# Substitutions in a minibinder against a DUF218 domain-containing protein

The target was a DUF218 domain-containing protein from Candidatus Taylorbacteria.

Target sequence: MHALVFGYGQWPSGWIDWQTQDRCRKAAILYRRSEIEKIYLTVWVSKNGVAMADAMREFMISHGVKEPDIIVDKRGQNTAGEMDVFLSLVPPSRKVVFISTWYHIPRICWLALWRVPLSRFSVAMAWKRAHFKADVLVEFAKLANAILRPKKSAKVLSQSPAC

Starting binder sequence: GKAKEKAKEFAEYLKKNPDPDAKKLAKVIEEQVEQYDELKEAFDNESEAEEALYDSMKSFLSFLRRKRPGDADVEEYIEKFDKLFQ

In silico complex, binder last:
């Protein structure tokens, strides 16, 4: 399978925060178990001169992922955009896995159902060390909005005509 | 714990260096140390929190080595790190 790892955040220094590291650690575990072959990092965000995707790559290299098996293409501006860039890079018949923190997974599944058959994708949760805050409620609000606005959920795919 | 104090010592060593990358690494370490108590609460044991702190610093050093390949100053920082965490 090919995997997409979603970014979360960066500290003011620009280094990846605990949740982003946890997502990368999950991907490295699956890679070492030979469950995934290639890992994609499509997050656009940078802070203090550090691109999140580059820091995520270095983290996974230090955890035993070979550099050629990590594909970086920093064009994903949000969850849907990260997914669209990823799907544009992966062979159409290739099975995929989406890797993120548990509270993000429901919205990832919703967005994936607009883009690929249910039989083509799976999800893997970064571990239960994510912090429970009001941000979890924000994530469910985003999911509700995506469900109530289905054209908006699909729009990124249909309006991404670039090459 | 012991890893937290070693990390503080390494950060103090780096802060004295005029190299902007050494100062950035010191800041990364300080942010990690600030979050260390939160990491301890998220993990069921201190050993995992200490490993996470070590891993985070090592990953930034790996990034710096790749950014500045063959740089003697970067290799010095890595050597100091290795000595502190032996």
């Amino acid at each position: 399978m090919h995997a997409l790892v979603f970014g979360y955040g960066q500290w003011p220094s620009g280094w990846i925060d605990w949740q982003t590291q946890d997502r990368c650690r999950k991907a490295a575990i699956l890679y070492r178990r030979s469950e995934i072959e290639k890992i994609y990092l499509t997050v656009w965000v940078s802070k203090n001169g550090v691109a999140m995707a580059d820091a995520m790559r270095e983290f996974m290299i230090s955890h035993g992922v070979k550099e050629p098996d990590i594909i970086v293409d920093k064009r994903g501006q949000n969850t849907a955009g990260e997914m669209d860039v990823f799907l544009s890079l992966v062979p159409p018949s290739r099975k995929v896995v989406f890797i993120s923190t548990w509270y993000h997974i429901p919205r990832i599944c919703w967005l994936a159902l607009w883009r690929v058959p249910l039989s083509r994708f799976s999800v893997a949760m970064a571990w239960k060390r994510a912090h429970f805050k009001a941000d979890v409620l924000v994530e469910f609000a985003k999911l509700a909005n995506a469900i109530l606005r289905p054209k908006k959920s699909a729009k990124v795919l249909s309006q991404s005509p670039a090459c | 714990g012991k890893a937290k104090e070693k990390a503080k010592e390494f950060a103090e060593y780096l802060k004295k260096n005029p190299d902007p990358d050494a100062k950035k690494l010191a800041k990364v370490i300080e942010e990690q140390v600030e979050q260390y108590d939160e990491l301890k609460e998220a993990f069921d044991n201190e050993s995992e929190a200490e490993e996470a702190l070590y891993d985070s610093m090592k990953s930034f050093l790996s990034f710096l080595r790749r950014k500045r390949p063959g740089d003697a100053d970067v290799e010095e920082y890595i050597e100091k790190f290795d000595k502190l965490f032996q």

All structures and effects described here were computed, and none was confirmed by experiment.

## Variant 1: E31D

Given E31D, the variant was expected to bind the target more tightly than the starting design. Glu31, in the binder's second helix, had rested against the target's Trp11 and Ser13 and hydrogen-bonded to both the backbone and side chain of Ser13. Aspartate, shorter by a methylene group, kept those bonds and the Trp11 contact, although packing against Ser13 was lost, as was the packing of the binder's Gln35 on Trp11. The shorter acid may have held the same bonds with less flexibility to give up. This variant became the reference, the best design so far and the basis for further substitutions.

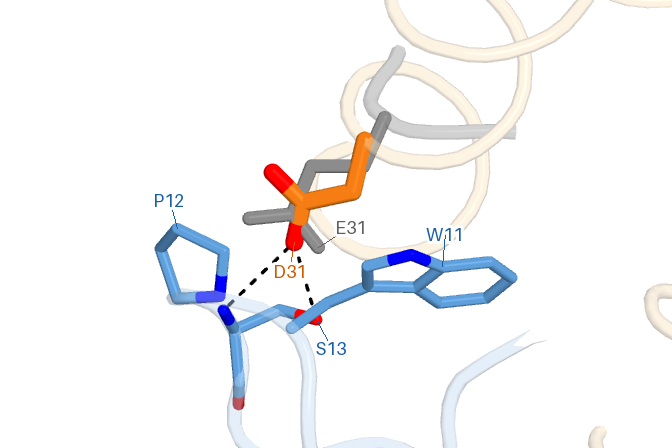
E31D beside the target's Trp11, Pro12 and Ser13, with the old side chain in gray, the new one in orange and target residues in blue. Only one of the repeated predictions is pictured each time, with dashes for its possible hydrogen bonds; some don't hold up in repeat predictions, and the text doesn't count them.

## Variant 2: Q35M

With Q35M engineered into the binder, the target was predicted to find it a far looser partner. Gln35, a turn further along helix 2, had hydrogen-bonded to the target's Trp11. Methionine is similar in length but lacks the polar amide, which suggested that this position favored a polar side chain. No reliable bound structure emerged to check that inference, and the reference kept Gln35.

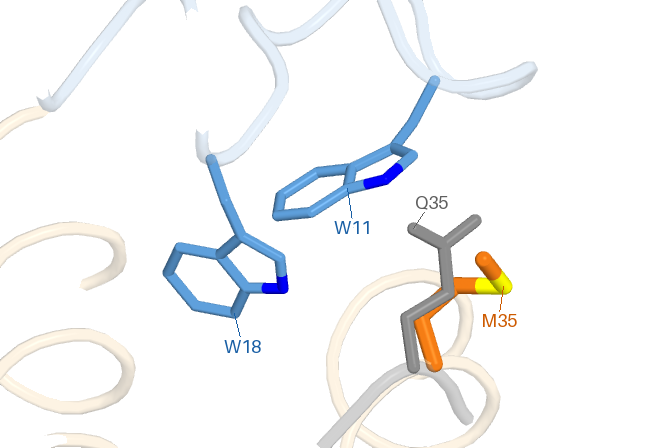
Q35M with the target's Trp11 and Trp18.

## Variant 3: D31H/R66E

The computed verdict on D31H/R66E was a probable large loss in affinity. Asp31 had bonded to the target's Ser13, while Arg66, in the binder's third helix, had formed salt bridges with the target's Glu58 and Glu67 and leaned on Ile61. Histidine put a ring where a compact acid had fitted, and glutamate brought negative charge toward an acidic patch. Either could have been disruptive, but the variant could not be placed on the target with confidence and the effects could not be separated. Neither substitution was kept.

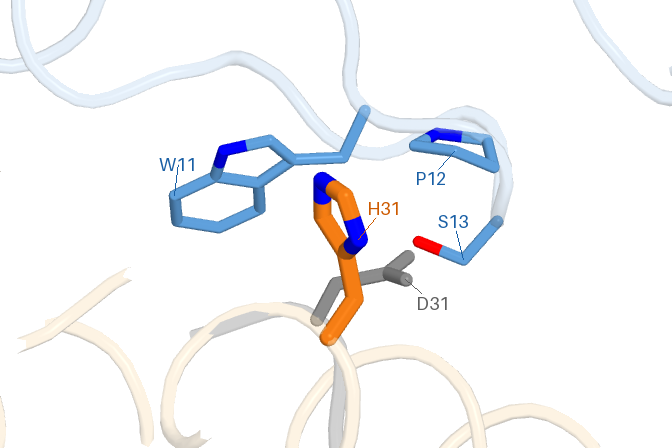
D31H near the target's Trp11, Pro12 and Ser13, with the variant superimposed on the earlier design's pose.

## Variant 4: L39F

L39F left the predicted affinity about level with the reference. Leu39, in helix 2, had packed against the target's Trp18. Phenylalanine preserved that contact and also reached the target's Ala130 and Phe132. There was evidently room for a larger hydrophobic group, but the wider contact brought no clear benefit, and leucine stayed.

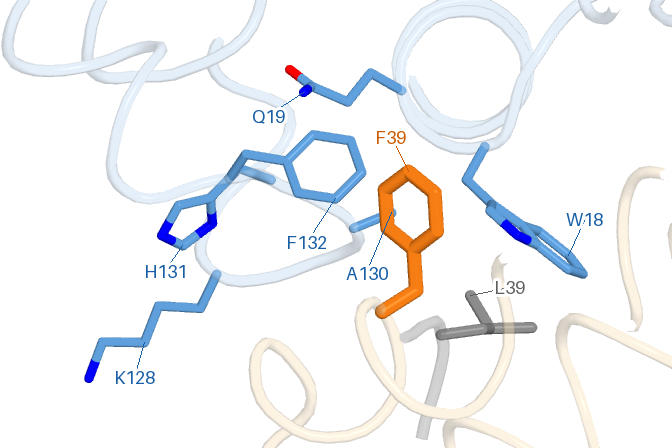
L39F among the target's Trp18, Gln19, Lys128, Ala130, His131 and Phe132.

## Variant 5: Q35H/F63N

Given Q35H/F63N, the variant was expected to surpass the reference in binding by a wide margin. In place of glutamine's hydrogen bond to the target's Trp11, His35 packed against that ring and bonded through its own backbone to the target's Trp18. In helix 3, Phe63 had lain against the target's Trp15 and Glu58. Asn63 gave up Trp15 but stayed against Glu58 and hydrogen-bonded to its backbone.

Nearby, the binder's Ser59 gained a hydrogen bond to the target's Ser62, and the binder's Lys67 gained a salt bridge with Glu58. A small amide may have let helix 3 settle more closely against this polar surface, though this variant alone could not divide the credit between the substitutions. Both entered the new reference.

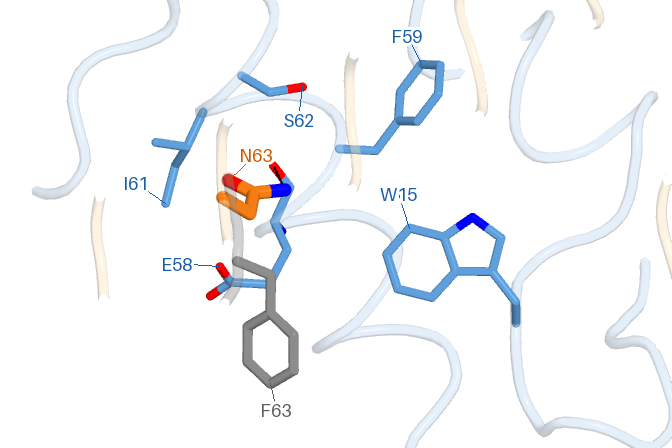
F63N beside the target's Trp15, Glu58, Phe59, Ile61 and Ser62.

## Variant 6: A52R

With A52R introduced, the binder was predicted to be an essentially unchanged partner. Ala52, in helix 3, had only grazed the target's Trp18 and Arg25. Arginine reached a salt bridge with the target's Asp22, but it also lay against the positively charged Arg25, and the binder's Glu38 lost contact with the target's Phe132. Attraction and repulsion plausibly cancelled. The reference retained alanine.

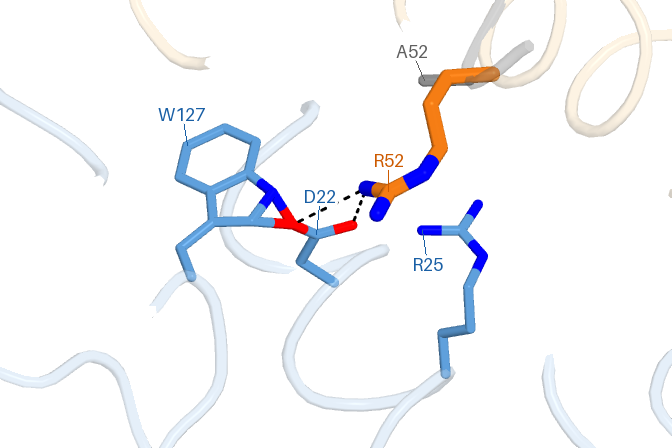
A52R near the target's Asp22, Arg25 and Trp127.

## Variant 7: S59A

The prediction for S59A was a steep drop in affinity. Ser59, in helix 3 of the binder, had packed on the target's Phe59 and hydrogen-bonded to its Ser62. Alanine maintained the packing but, lacking a hydroxyl, could not make the bond. So large an effect from so small a change suggested that this polar contact mattered greatly, and serine was retained.

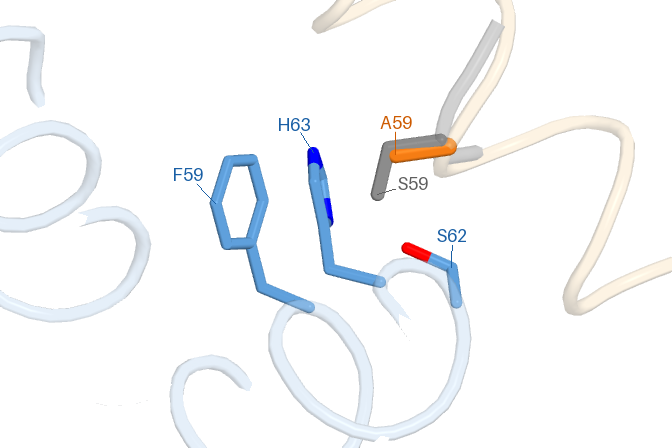
S59A with the target's Phe59, Ser62 and His63.

## Variant 8: A42V/N63P

A42V/N63P lowered the modelled affinity far below that of the reference. Ala42, in helix 2, had touched the target's His131 and Phe132 and bonded to His131 through its backbone; the bulkier valine met Arg129 and Ala130 instead. Pro63 still touched the target's Glu58 but lost asparagine's hydrogen bond to its backbone.

The damage spread along helix 3, where Leu53 left the target's Trp18, Ser59 lost its bond to Ser62, and Arg66 lost its salt bridge with Glu67. Proline may have distorted that helix, but valine's share of the loss was unknown. Both substitutions were discarded.

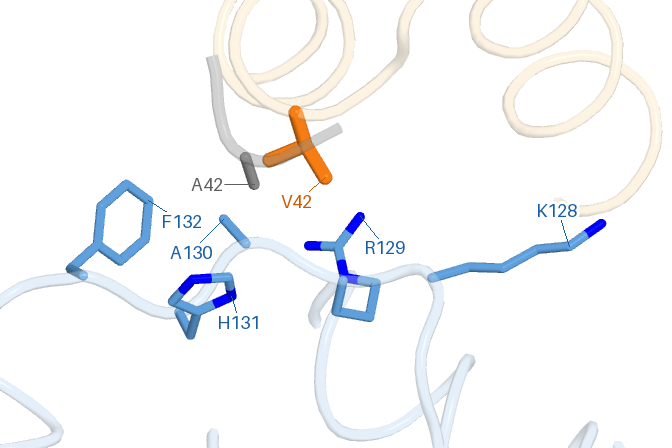
A42V beside the target's Lys128, Arg129, Ala130, His131 and Phe132.

## Variant 9: L39V/E41D

Given L39V/E41D, the variant was expected to fall far short of the reference in binding. Both substitutions shortened side chains in helix 2. Val39 still met the target's Trp18 and added His131, while position 41 remained peripheral, brushing the target's Arg129 instead of Lys133.

Although the binder's Ala52 now packed on Trp18, its Ser56 no longer did, and His35 lost its backbone bond to the same residue. The salt bridge from the binder's Lys67 to the target's Glu58 also disappeared. The fit around Trp18 appeared to have shifted, perhaps because of the shorter, branched valine, though neither substitution was tested alone. The reference was unchanged.

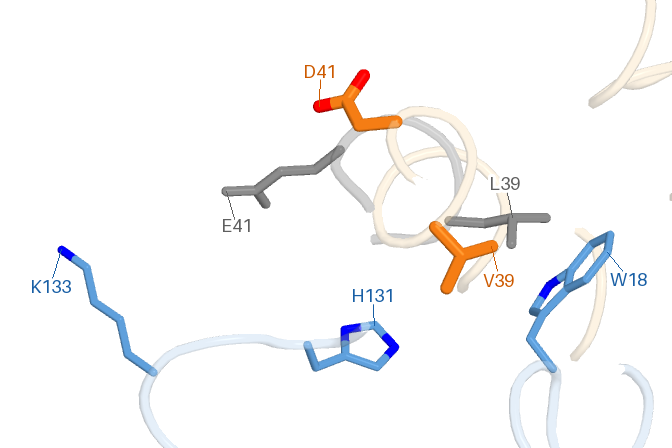
L39V/E41D with the target's Trp18, His131 and Lys133.

## Variant 10: F43H

With F43H in the binder, the target was predicted to hold it about as tightly as before. Phe43, in helix 2, had rested on the target's Lys128, whereas the more polar histidine made no consistent contact. That packing therefore seemed to contribute little. With nothing gained, phenylalanine remained.

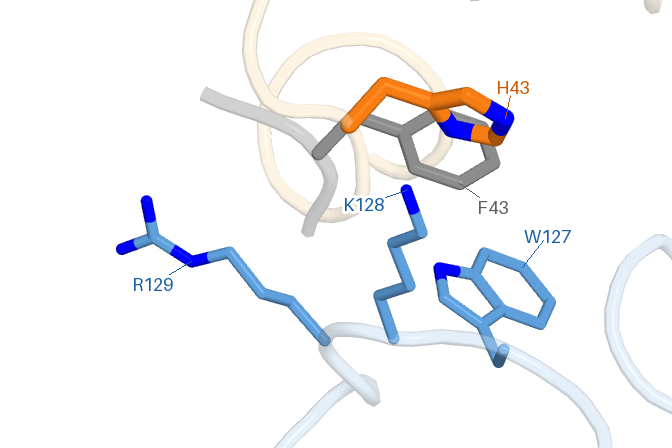
F43H near the target's Trp127, Lys128 and Arg129.

## Variant 11: F60Y

The computed reading of F60Y was a probable gain in affinity. Phe60, in helix 3, had packed against the target's Trp15, and tyrosine did likewise. Its hydroxyl made no identified hydrogen bond to the target, and the only other change was a lost contact between the binder's Glu38 and the target's Phe132. The contacts thus left the improvement unexplained. Tyr60 was carried into the new reference.

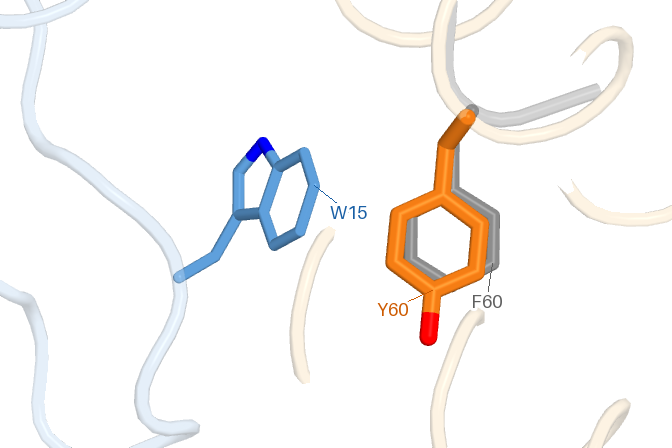
F60Y against the target's Trp15.

## Variant 12: Q32P

Q32P sharply decreased the predicted affinity relative to the reference. Gln32, in helix 2, had packed against the target's Trp11 and Trp18, and proline touched both as well. The losses lay elsewhere: the binder's Ala42 left the target's Trp127, and its Ser59 and Asn63 lost their hydrogen bonds to Ser62 and the Glu58 backbone, respectively. Proline cannot donate a helical backbone hydrogen bond, so it may have bent helix 2 and altered how the whole binder sat. Glutamine was kept.

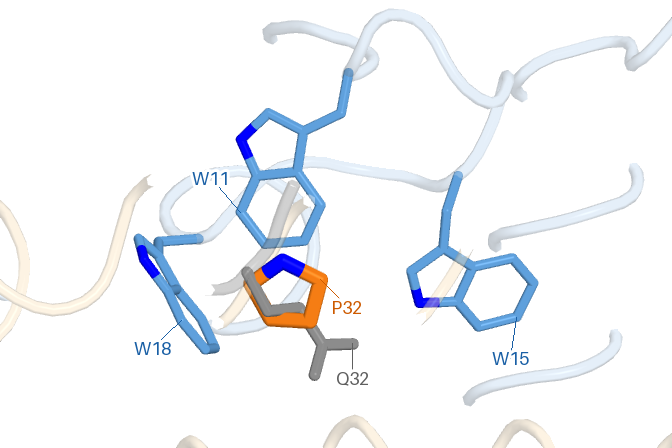
Q32P among the target's Trp11, Trp15 and Trp18.

## Variant 13: H35Q

Given H35Q, which restored the starting residue, the variant was expected to bind less tightly than the reference. Glutamine reproduced histidine's packing on the target's Trp11 and its backbone bond to Trp18, and the binder's Glu38 regained contact with the target's Phe132. These contacts did not account for the loss, although a flat, polar imidazole may fit against tryptophan better than a flexible amide side chain. The reversal showed that His35 helped in its own right in this background, and it stayed.

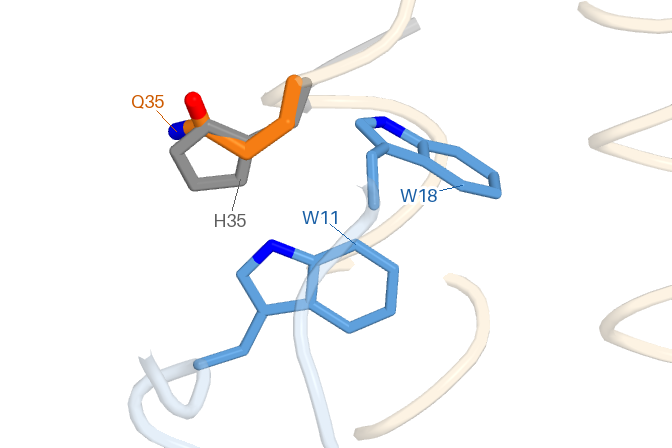
H35Q with the target's Trp11 and Trp18.

## Variant 14: L53M

With L53M built in, the binder was predicted to be neither a tighter nor a looser partner. Leucine and methionine at this helix 3 position both packed on the target's Trp18. A medium-sized hydrophobic side chain apparently sufficed, whether branched or not, and the reference kept leucine.

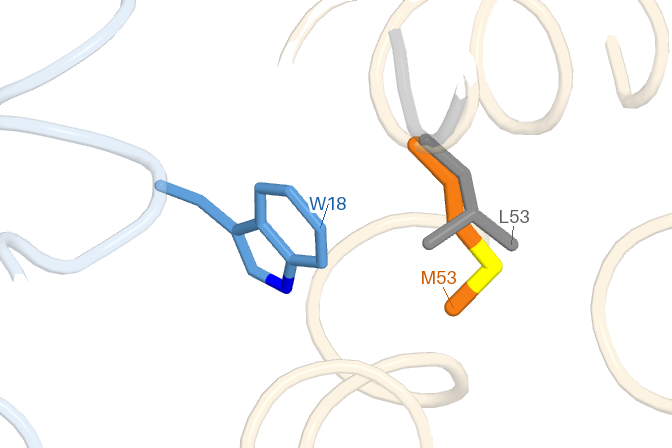
L53M against the target's Trp18.

## Variant 15: K27R

The prediction for K27R was that it probably made no real difference to affinity. Lys27, in helix 2, had barely reached the target's Ser13, and arginine was equally marginal. Exchanging long, positive side chains at the rim of the interface offered little new chemistry, and the substitution was not adopted.

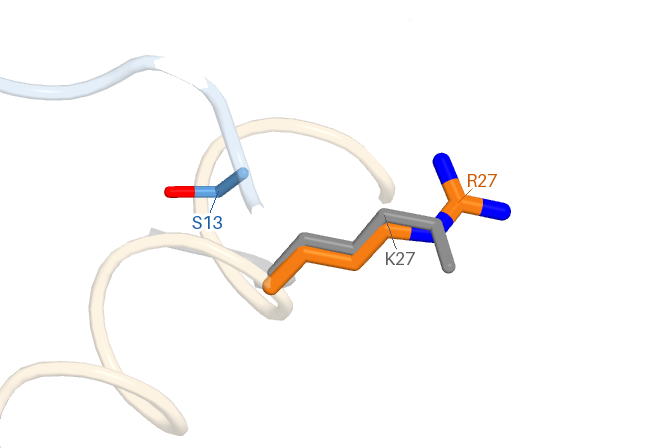
K27R near the target's Ser13.

## Variant 16: S59L

S59L brought the computed affinity far below that of the reference. The binder's Ser59 had fitted against the target's Phe59 while bonding to Ser62, and with leucine no dependable bound structure was obtained. Like alanine, leucine lacked the hydroxyl, and its bulk may also have crowded the site. Serine was again retained.

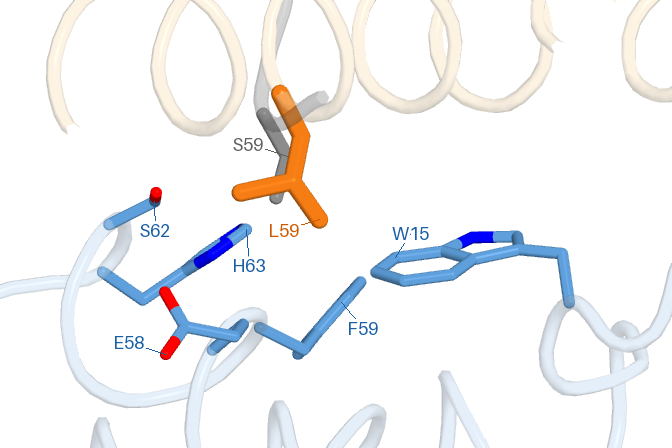
S59L among the target's Trp15, Glu58, Phe59, Ser62 and His63.

## The final design

The best design was variant 11, which carried E31D/Q35H/F60Y/F63N. It was predicted to bind far better than the starting design, and its interface was modelled with confidence.

Final binder sequence: GKAKEKAKEFAEYLKKNPDPDAKKLAKVIEDQVEHYDELKEAFDNESEAEEALYDSMKSYLSNLRRKRPGDADVEEYIEKFDKLFQ

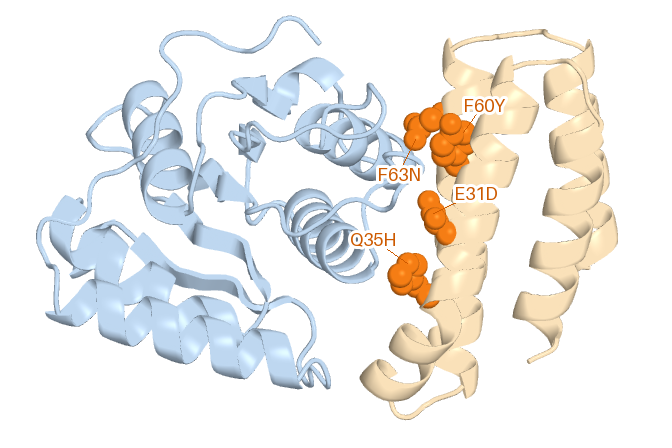
The final complex, with the target in pale blue, the binder in pale orange and side chains that differ from the start as orange spheres.

## What this target favored in a binder

The predictions favored a binder whose helices covered the target's Trp11, Trp15 and Trp18. Gln32 and His35 met Trp11, with histidine preferred to glutamine or methionine at position 35. Val28 and Tyr60 met Trp15, with tyrosine preferred to phenylalanine. Against Trp18, position 39 accepted leucine or phenylalanine, and position 53 leucine or methionine.

Around these rings, the predictions favored compact polar side chains: Asp31 for the target's Ser13 and, especially, Ser59 for its Ser62. Asn63 bonded to the target's Glu58 backbone, although its benefit was never isolated. Complementary charges completed the modelled interface, with the binder's Asp55 facing Arg25 and His63, and its Arg66 facing Glu58 and Glu67.

The clearest things to avoid were nonpolar residues at binder positions 35 and 59 and proline at position 32. Proline at 63, charge reversal at 66 and valine at 39 were also suspect, but each was tested only alongside another substitution. The changes tried at positions 27, 43 and 52 offered no predicted advantage, even where they added a salt bridge.